User: The target is a bacterial protein containing a DUF2284 domain, and the design is a 64-residue minibinder.

Target sequence: MIDDKNALSLFEEMRKVATKEKALVEVINPSDIEVRESVRLKCLIPLCEYYGVCRLCPPHLPPLSEIRAALRFYHVGVLVALKFPLSEVDLEKFHHDFSYELKLLDLVHRLENIAQSAGCREAIGLVVGGCKLCPTCAPPDEPCLHPYKARPSPEGLGIDIMGLALKSGLIVQWPPKESVVLIGLILF

Starting binder: GIVEKLRRLVREYPSLPEEIREFNLEVLDEYEAEYGPDDPGILYELTRRLKEKHPLYYYFSQRQ

Structure prediction before any mutation:
């Protein structure tokens, strides 16, 4: 278990890395995380093309009771907010342009590694959307080809990431006006 | 049925924008009146109507 002084030092290191990528980070208490079946609405309405296809998306994920139990092992959370100007987004192409999600994944992966290197061996990142690391996801009964980098979304796990962001004071406008904000989470 | 399950999720998701919540509930009510409570076509109809009437939500909901 990481003590408060070591957690602050670790967060400061994460903040420096995130700032270089023009991302914002905020510390959260994992006990503020709400896990709700209703959050999985984001996978159904509109219907997501990864639903039932990606191993890291519903229905292939554990029951919410197991997810709630797992969250109790974590003592620190860090929200990661990555912004993109709305003017850079072509709505039709954006549906198939995953460069933004991959940028968030790379950043979250780096922050997860920072926590792991500091001794938080169970540190885990959560990212946005279905997994884009393979052209076609391996069947759930076969090994993942990228087990150390592939990560689920908070919403797939029933985590209300938007509610958590608002509680932490991150300003996220919906619908977007000038920027799109992608929000990831690291737990340690 | 599926319509009532979806209605529950729409009502219970705290962070859903209210404009979108109201829209989804209206479509669910209209669809149920026309096709009954168990027709899985509702998922495709909601998706189609969201793309038409709330394109920013349609394109960004799974990315924000």
């Amino acid at each position: 278990m990481i003590d408060d002084k070591n957690a602050l030092s670790l967060f400061e290191e994460m903040r420096k890395v995130a700032t270089k990528e023009k991302a914002l980070v905020e510390v959260i208490n994992p006990s503020d995380i709400e896990v709700r079946e209703s959050v999985r609405l984001k996978c159904l309405i509109p219907l997501c093309e990864y639903y039932g296809v990606c191993r890291l998306c519903p229905p292939h994920l554990p029951p919410l009771s197991e997810i709630r139990a797992a969250l109790r092992f974590y003592h620190v959370g860090v929200l990661v907010a990555l912004k993109f100007p709305l003017s850079e987004v072509d709505l039709e192409k954006f549906h198939h342009d995953f460069s933004y999600e991959l940028k968030l994944l790379d950043l979250v992966h780096r922050l997860e590694n920072i926590a792991q290197s500091a001794g938080c061996r169970e540190a885990i990142g959560l990212v946005v959307g279905g997994c884009k690391l393979c052209p076609t996801c391996a069947p759930p009964d076969e090994p993942c080809l990228h087990p150390y980098k592939a990560r689920p979304s908070p919403e797939g796990l029933g985590i209300d990431i938007m509610g958590l962001a608002l509680k932490s004071g991150l300003i996220v406008q919906w619908p977007p006006k000038e920027s799109v904000v992608l929000i990831g989470l690291i737990l340690f | 049925g599926i319509v009532e399950k979806l209605r529950r999720l729409v009502r219970e998701y705290p962070s859903l924008p209210e404009e979108i919540r109201e829209f989804n509930l209206e479509v669910l009510d209209e669809y149920e009146a026309e096709y009954g409570p168990d027709d899985p076509g509702i998922l495709y109809e909601l998706t189609r109507r969201l793309k038409e009437k709330h394109p920013l939500y349609y394109y960004f909901s799974q990315r924000q």

What is the site like?

Model: One side is a helical stretch and loop of the target, from Glu37 to Cys48, rich in nonpolar side chains. The other includes its Phe94, Glu101, Asp160 and Trp174. All structures and outcomes here are computational predictions, with no experimental measurements behind them.

User: Take each step against the running best. What does changing the binder's tyrosine 57 to tryptophan do to affinity?

Model: Nothing meaningful; predicted affinity holds steady. In helix 4, Tyr57 rests against the target's Pro46 and Trp174. Tryptophan keeps Trp174 and trades Pro46 for Lys42, apparently an even exchange. Tyrosine stays.

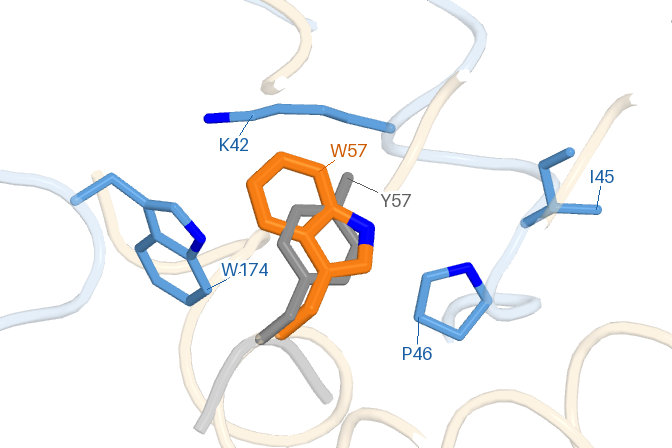
Tyrosine 57 to tryptophan, with the old side chain gray, the new one orange, and the target's Lys42, Ile45, Pro46 and Trp174 blue. Here and below, any dashes link polar atoms that lie close in one sampled model; a bond that most other predictions lack is treated as absent in the text.

User: Would leucine 43 to isoleucine be considered an affinity-maturing change?

Model: Yes, it is predicted to mature affinity. This helix 3 side chain moves from the target's Leu44 to its Leu47. Both partners are nonpolar, so the benefit may come from how the branched shape fits. This becomes the running best.

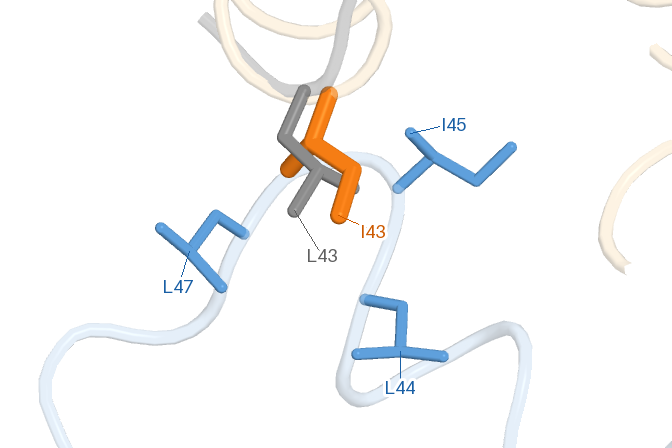
Leucine 43 to isoleucine, beside the target's Leu44, Ile45 and Leu47.

User: Categorise glutamine 64 to arginine: affinity-enhancing, affinity-reducing or affinity-neutral.

Model: Affinity-neutral, as modelled. At the binder's tail, arginine preserves the backbone hydrogen bond to the target's Lys42 and the contacts with Met162 and Trp174. It gives up glutamine's bonds to the target backbone at Gln173 and Val181, with little apparent cost. Glutamine stays.

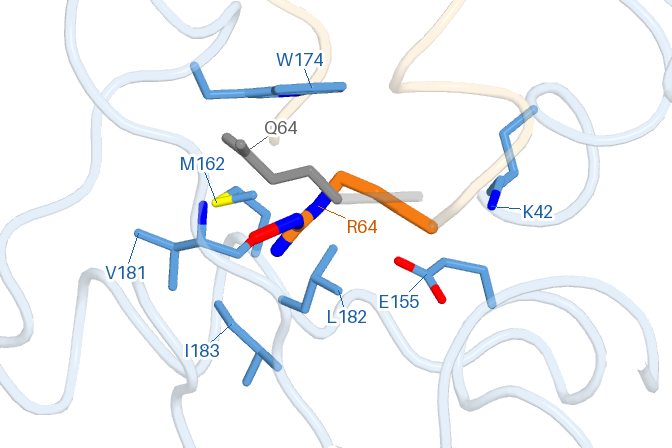
Glutamine 64 to arginine, near the target's Lys42, Met162, Trp174 and Val181.

User: Does leucine 56 to valine hurt binding?

Model: No, predicted binding is essentially unchanged. Leu56, in helix 4, meets the target's Leu86, while the shorter valine only grazes Pro175 and Pro176. That suggests the Leu86 contact contributes little. The replacement is dropped.

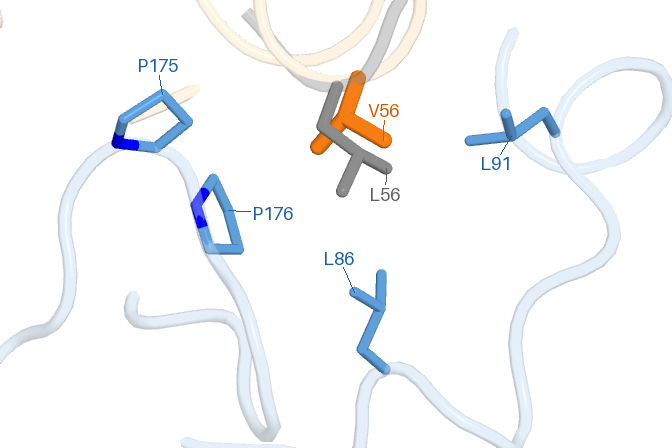
Leucine 56 to valine, among the target's Leu86, Leu91, Pro175 and Pro176.

User: What does tyrosine 44 to lysine do to affinity?

Model: Computed affinity stays level. The helix 3 tyrosine lies against the target's Leu47, whereas lysine finds no lasting partner, so the ring seems dispensable. The running best is unchanged.

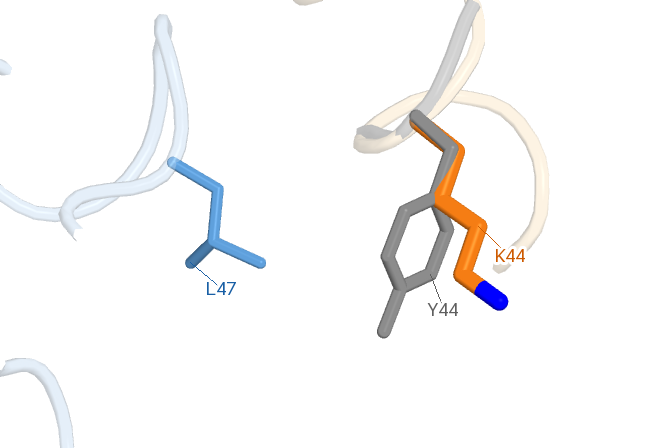
Tyrosine 44 to lysine, next to the target's Leu47.

User: Would tyrosine 57 to arginine mature affinity?

Model: No, it sharply erodes predicted affinity. Tyrosine sits against the target's Pro46, Trp174 and Pro175; with arginine, the binder cannot be placed reliably. Since tryptophan is tolerated, this ring-lined surface probably suits an aromatic group better than a flexible, charged one. Tyrosine stays.

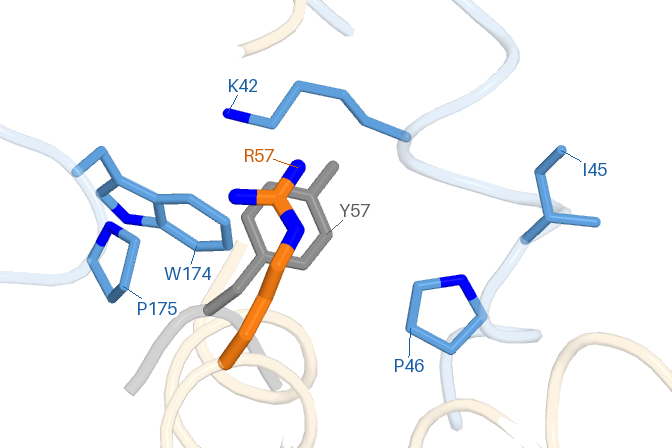
Tyrosine 57 to arginine, with the target's Lys42, Pro46, Trp174 and Pro175.

User: How would you categorise glutamine 62 to phenylalanine?

Model: As affinity-neutral in the prediction. This tail glutamine hydrogen-bonds to the target backbone at Lys42 and Pro46 and touches Cys48. Phenylalanine cannot make those bonds but lies against Pro46, Leu47 and Cys48, which may compensate. It is not kept.

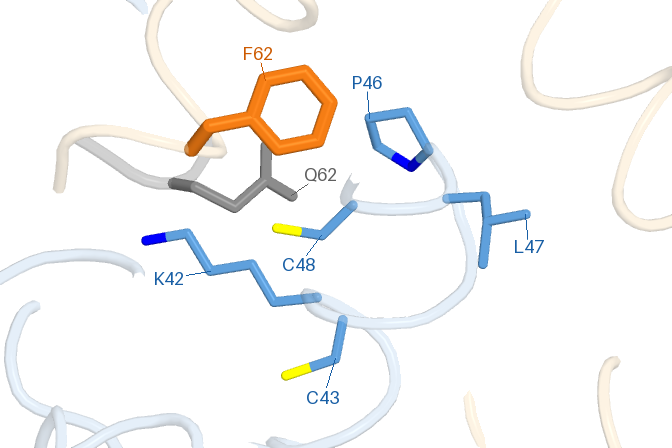
Glutamine 62 to phenylalanine, beside the target's Lys42, Pro46, Leu47 and Cys48.

User: Does phenylalanine 60 to proline hurt binding?

Model: Yes, predicted binding suffers badly. Phe60 reaches from helix 4 into a hydrophobic pocket that includes the target's Leu86, Phe94, Pro176 and Val180. Proline makes no stable contact, and the binder shifts position. Both the missing ring and proline's strain on a helix could contribute. Phenylalanine stays.

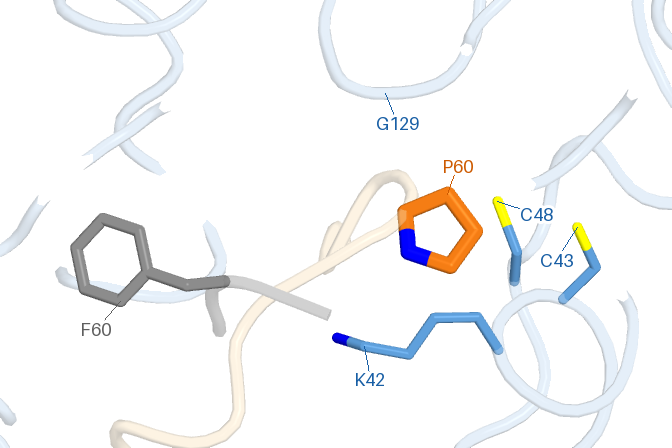
Phenylalanine 60 to proline, with the old binder laid onto the new pose near the target's Lys42, Cys43, Cys48 and Gly129.

User: What does glutamine 62 to histidine do to affinity?

Model: It raises predicted affinity. Histidine retains the hydrogen bonds to the target backbone at Lys42 and Pro46, still touches Cys48, and adds packing against Pro46. It plausibly combines glutamine's bonding with the ring contact phenylalanine offers. This becomes the running best.

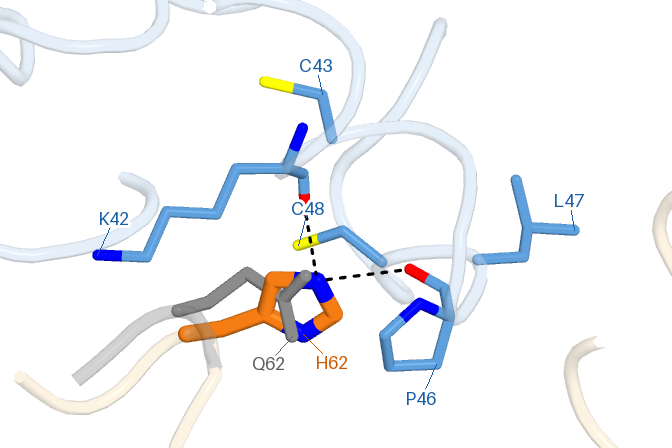
Glutamine 62 to histidine, beside the target's Lys42, Pro46, Leu47 and Cys48.

User: Would leucine 6 to tyrosine, tyrosine 44 to glutamate and leucine 56 to glutamate together mature affinity?

Model: Yes, the prediction improves. In helix 1, position 6 moves from the target's Ile45 to its Leu41. Glu44 gives up the target's Leu47, and Glu56 leaves Leu86 and merely brushes Pro175. Positions 44 and 56 again appear to tolerate losing their contacts, but no single replacement can be credited. All three enter the running best.

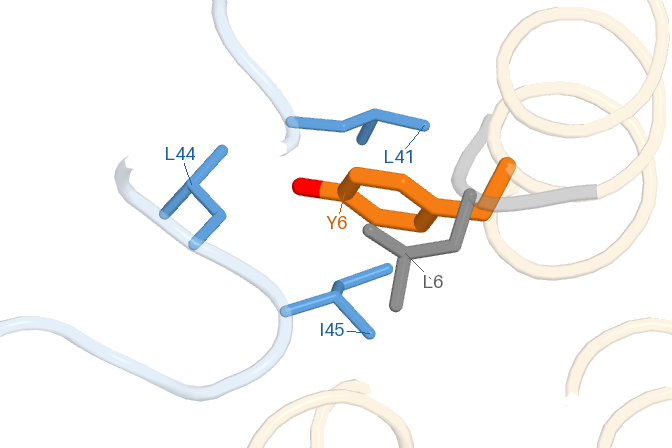
Leucine 6 to tyrosine, by the target's Leu41, Leu44 and Ile45.

User: Which category fits isoleucine 43 to tyrosine?

Model: Strongly affinity-reducing, as computed. In the running best, Ile43 sits against the target's Ile45, while tyrosine only skims Leu44 and Ile45. The long ring probably fits poorly where a compact aliphatic group sits well. Isoleucine stays.

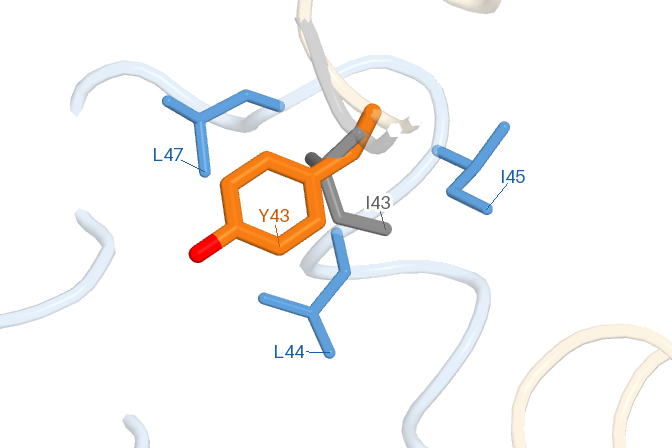
Isoleucine 43 to tyrosine, beside the target's Leu44, Ile45 and Leu47.

User: Does leucine 16 to glutamate hurt binding?

Model: Yes, predicted binding falls steeply. This loop leucine makes only slight contact with the target's Trp174, and glutamate gains a salt bridge to Lys42. However, the binder's Tyr13 loses the target's Leu41 and Trp174, and its Glu12 loses a backbone bond to Ser38. Leucine may support the loop's shape, and it stays.

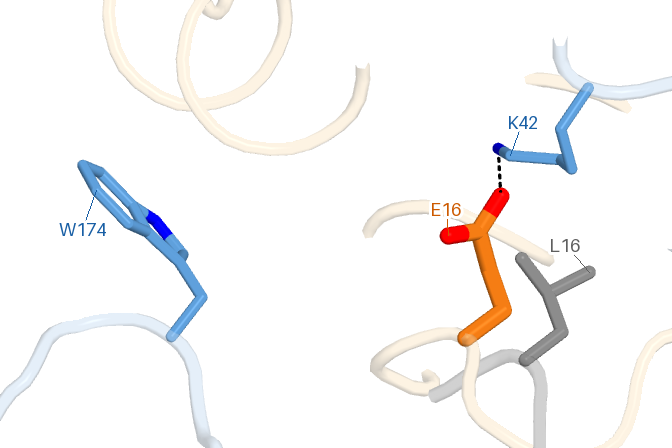
Leucine 16 to glutamate, near the target's Lys42 and Trp174.

User: What does arginine 63 to phenylalanine do to affinity?

Model: It greatly lowers predicted affinity. This tail arginine forms a salt bridge with the target's Glu101, hydrogen-bonds to the backbone of Phe94 and Asp97, and lies along Phe94 and Phe98. Phenylalanine still touches Phe94 and Glu101 but supplies neither charge nor side-chain hydrogen bonds, the likely cause. Arginine stays.

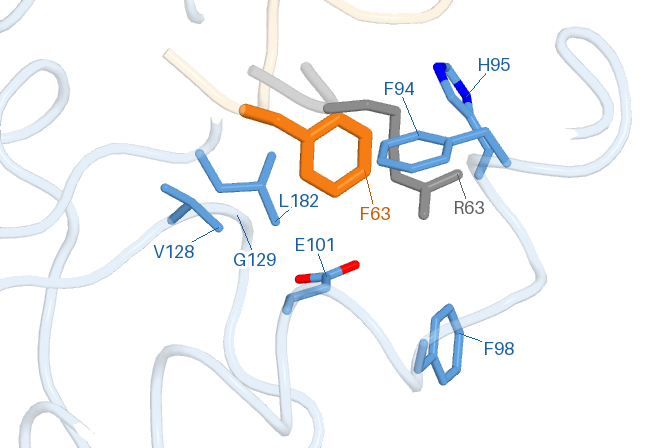
Arginine 63 to phenylalanine, among the target's Phe94, His95, Phe98 and Glu101.

User: Is the combination of leucine 9 to valine, glutamate 12 to aspartate and proline 17 to isoleucine affinity-maturing?

Model: No, expected affinity drops heavily, and no reliable binding arrangement emerges. Beforehand, helix 1 sets Leu9 against the target's Glu37, Ser38 and Leu41, and Glu12 bonds to Ser38 through its backbone. The loop's Pro17 meets the target's Trp174 and Pro175. The blame cannot be divided, and none of the replacements is kept.

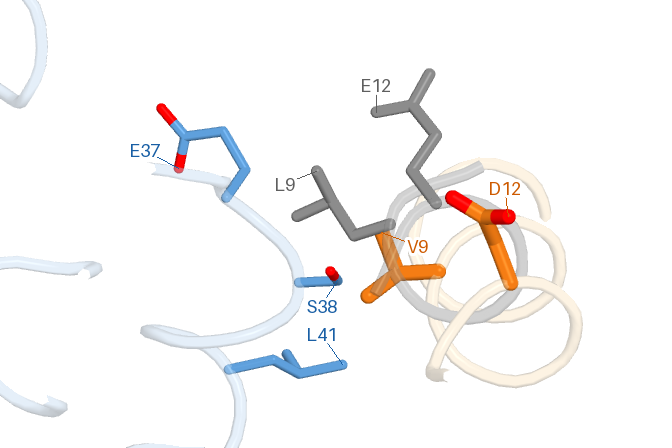
Leucine 9 to valine and glutamate 12 to aspartate, by the target's Glu37, Ser38 and Leu41.

User: Categorise serine 61 to glycine.

Model: Affinity-reducing, by a large predicted margin. Ser61, at the end of helix 4, touches the target's Pro46; glycine only grazes Lys42 and Trp174. So small a contact hardly explains the loss, though glycine's flexibility might loosen the helix and tail. Serine stays.

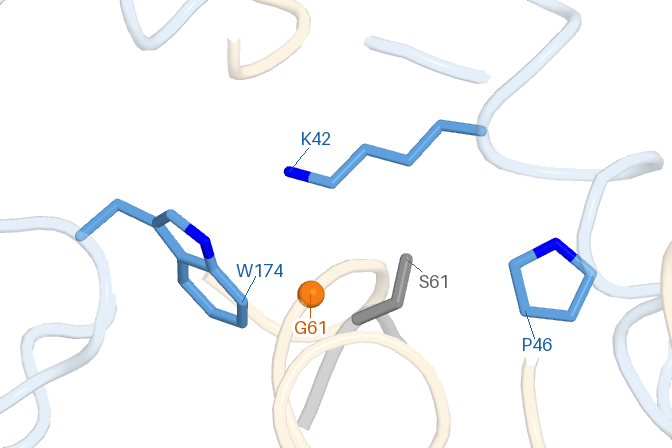
Serine 61 to glycine, near the target's Lys42, Pro46 and Trp174.

User: Does tyrosine 6 to tryptophan hurt binding?

Model: Yes, modelled binding weakens. Tryptophan keeps tyrosine's contact with the target's Leu41 and adds Leu44, while the binder's Pro17 loses the target's Pro175. These contacts do not clearly explain the decline. Tyrosine stays.

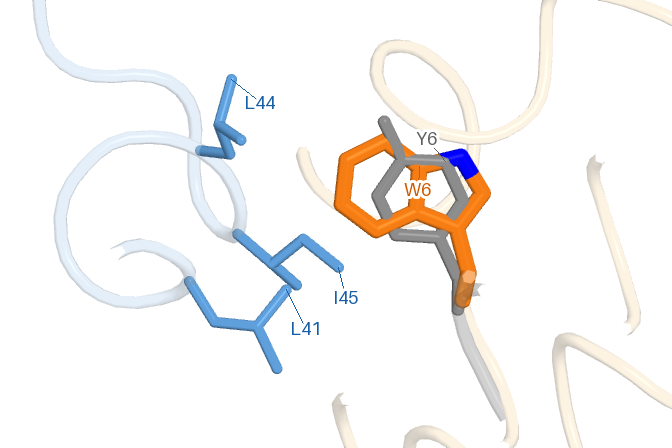
Tyrosine 6 to tryptophan, by the target's Leu41, Leu44 and Ile45.

User: What does leucine 9 to asparagine do to affinity?

Model: It lowers predicted affinity severely. Leucine covers the target's Glu37, Ser38 and Leu41; with asparagine, the binder has no dependable placement. The two are similar in size, which suggests that nonpolar character matters here. Leucine stays.

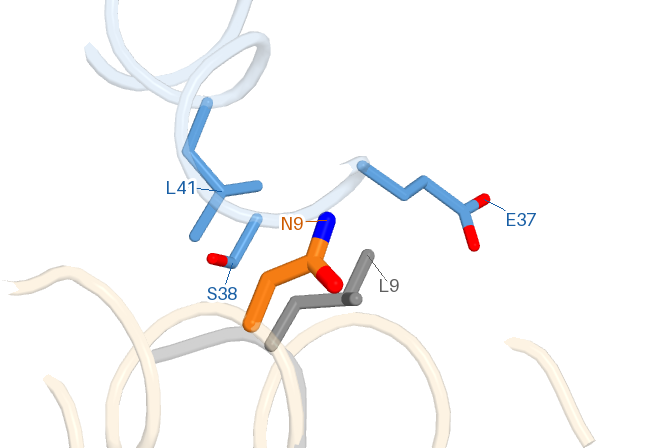
Leucine 9 to asparagine, with the variant laid onto the earlier pose beside the target's Glu37, Ser38 and Leu41.

User: Would arginine 8 to tyrosine, leucine 9 to isoleucine and proline 14 to leucine together mature affinity?

Model: No, they markedly erode computed affinity. In helix 1, Arg8 brushes the target's Glu37, while tyrosine has no consistent partner. Ile9 keeps the target's Ser38 and Leu41 but loses Glu37. In the loop, Pro14 rests on the target's Arg36, which leucine scarcely reaches. Poorer packing or a looser loop could be responsible, but neither is isolated. The set is dropped.

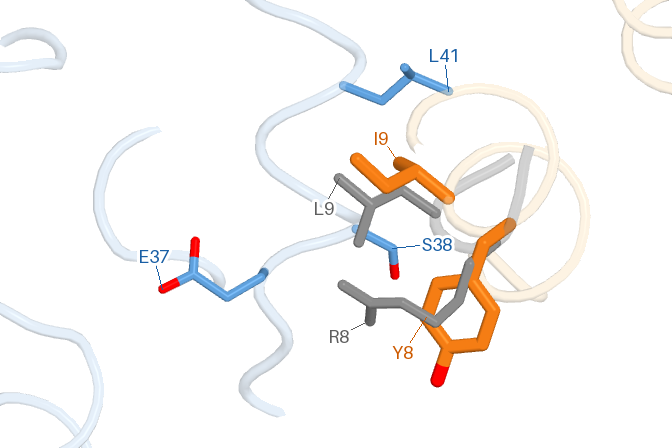
Leucine 9 to isoleucine and arginine 8 to tyrosine, by the target's Glu37, Ser38 and Leu41.

User: Which design comes out best overall?

Model: The one carrying Tyr6, Ile43, Glu44, Glu56 and His62. It is predicted to bind far better than the starting design, with a confidently modelled interface.

Final binder: GIVEKYRRLVREYPSLPEEIREFNLEVLDEYEAEYGPDDPGIIEELTRRLKEKHPEYYYFSHRQ

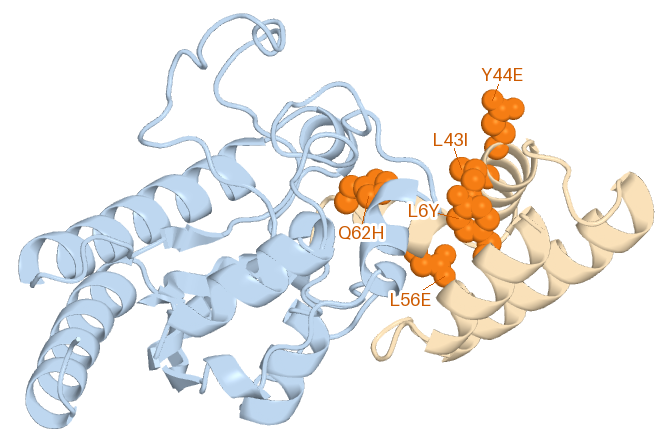
The final complex, with the target pale blue, the binder pale orange, and side chains that differ from the start as orange spheres.

User: What does this target want from a binder?

Model: The predictions favor well-fitted nonpolar contacts joined to a hydrogen-bonding tail. On the binder, that means Leu9 against the target's Leu41, compact Ile43 by its Ile45, an aromatic residue at 57 beside its Trp174, and Phe60 in the pocket around its Phe94. In the tail, they favor His62 bonding to the target backbone and Arg63 pairing with the target's Glu101. Binder positions 44, 56 and 64 tolerate the replacements tried.

The predictions argue against arginine at binder position 57, asparagine at 9, phenylalanine at 63, and extra bulk from tryptophan at 6 or tyrosine at 43. They also disfavor proline at 60 and glycine at 61, both in helix 4, and glutamate at 16, where a new salt bridge comes with lost contacts nearby.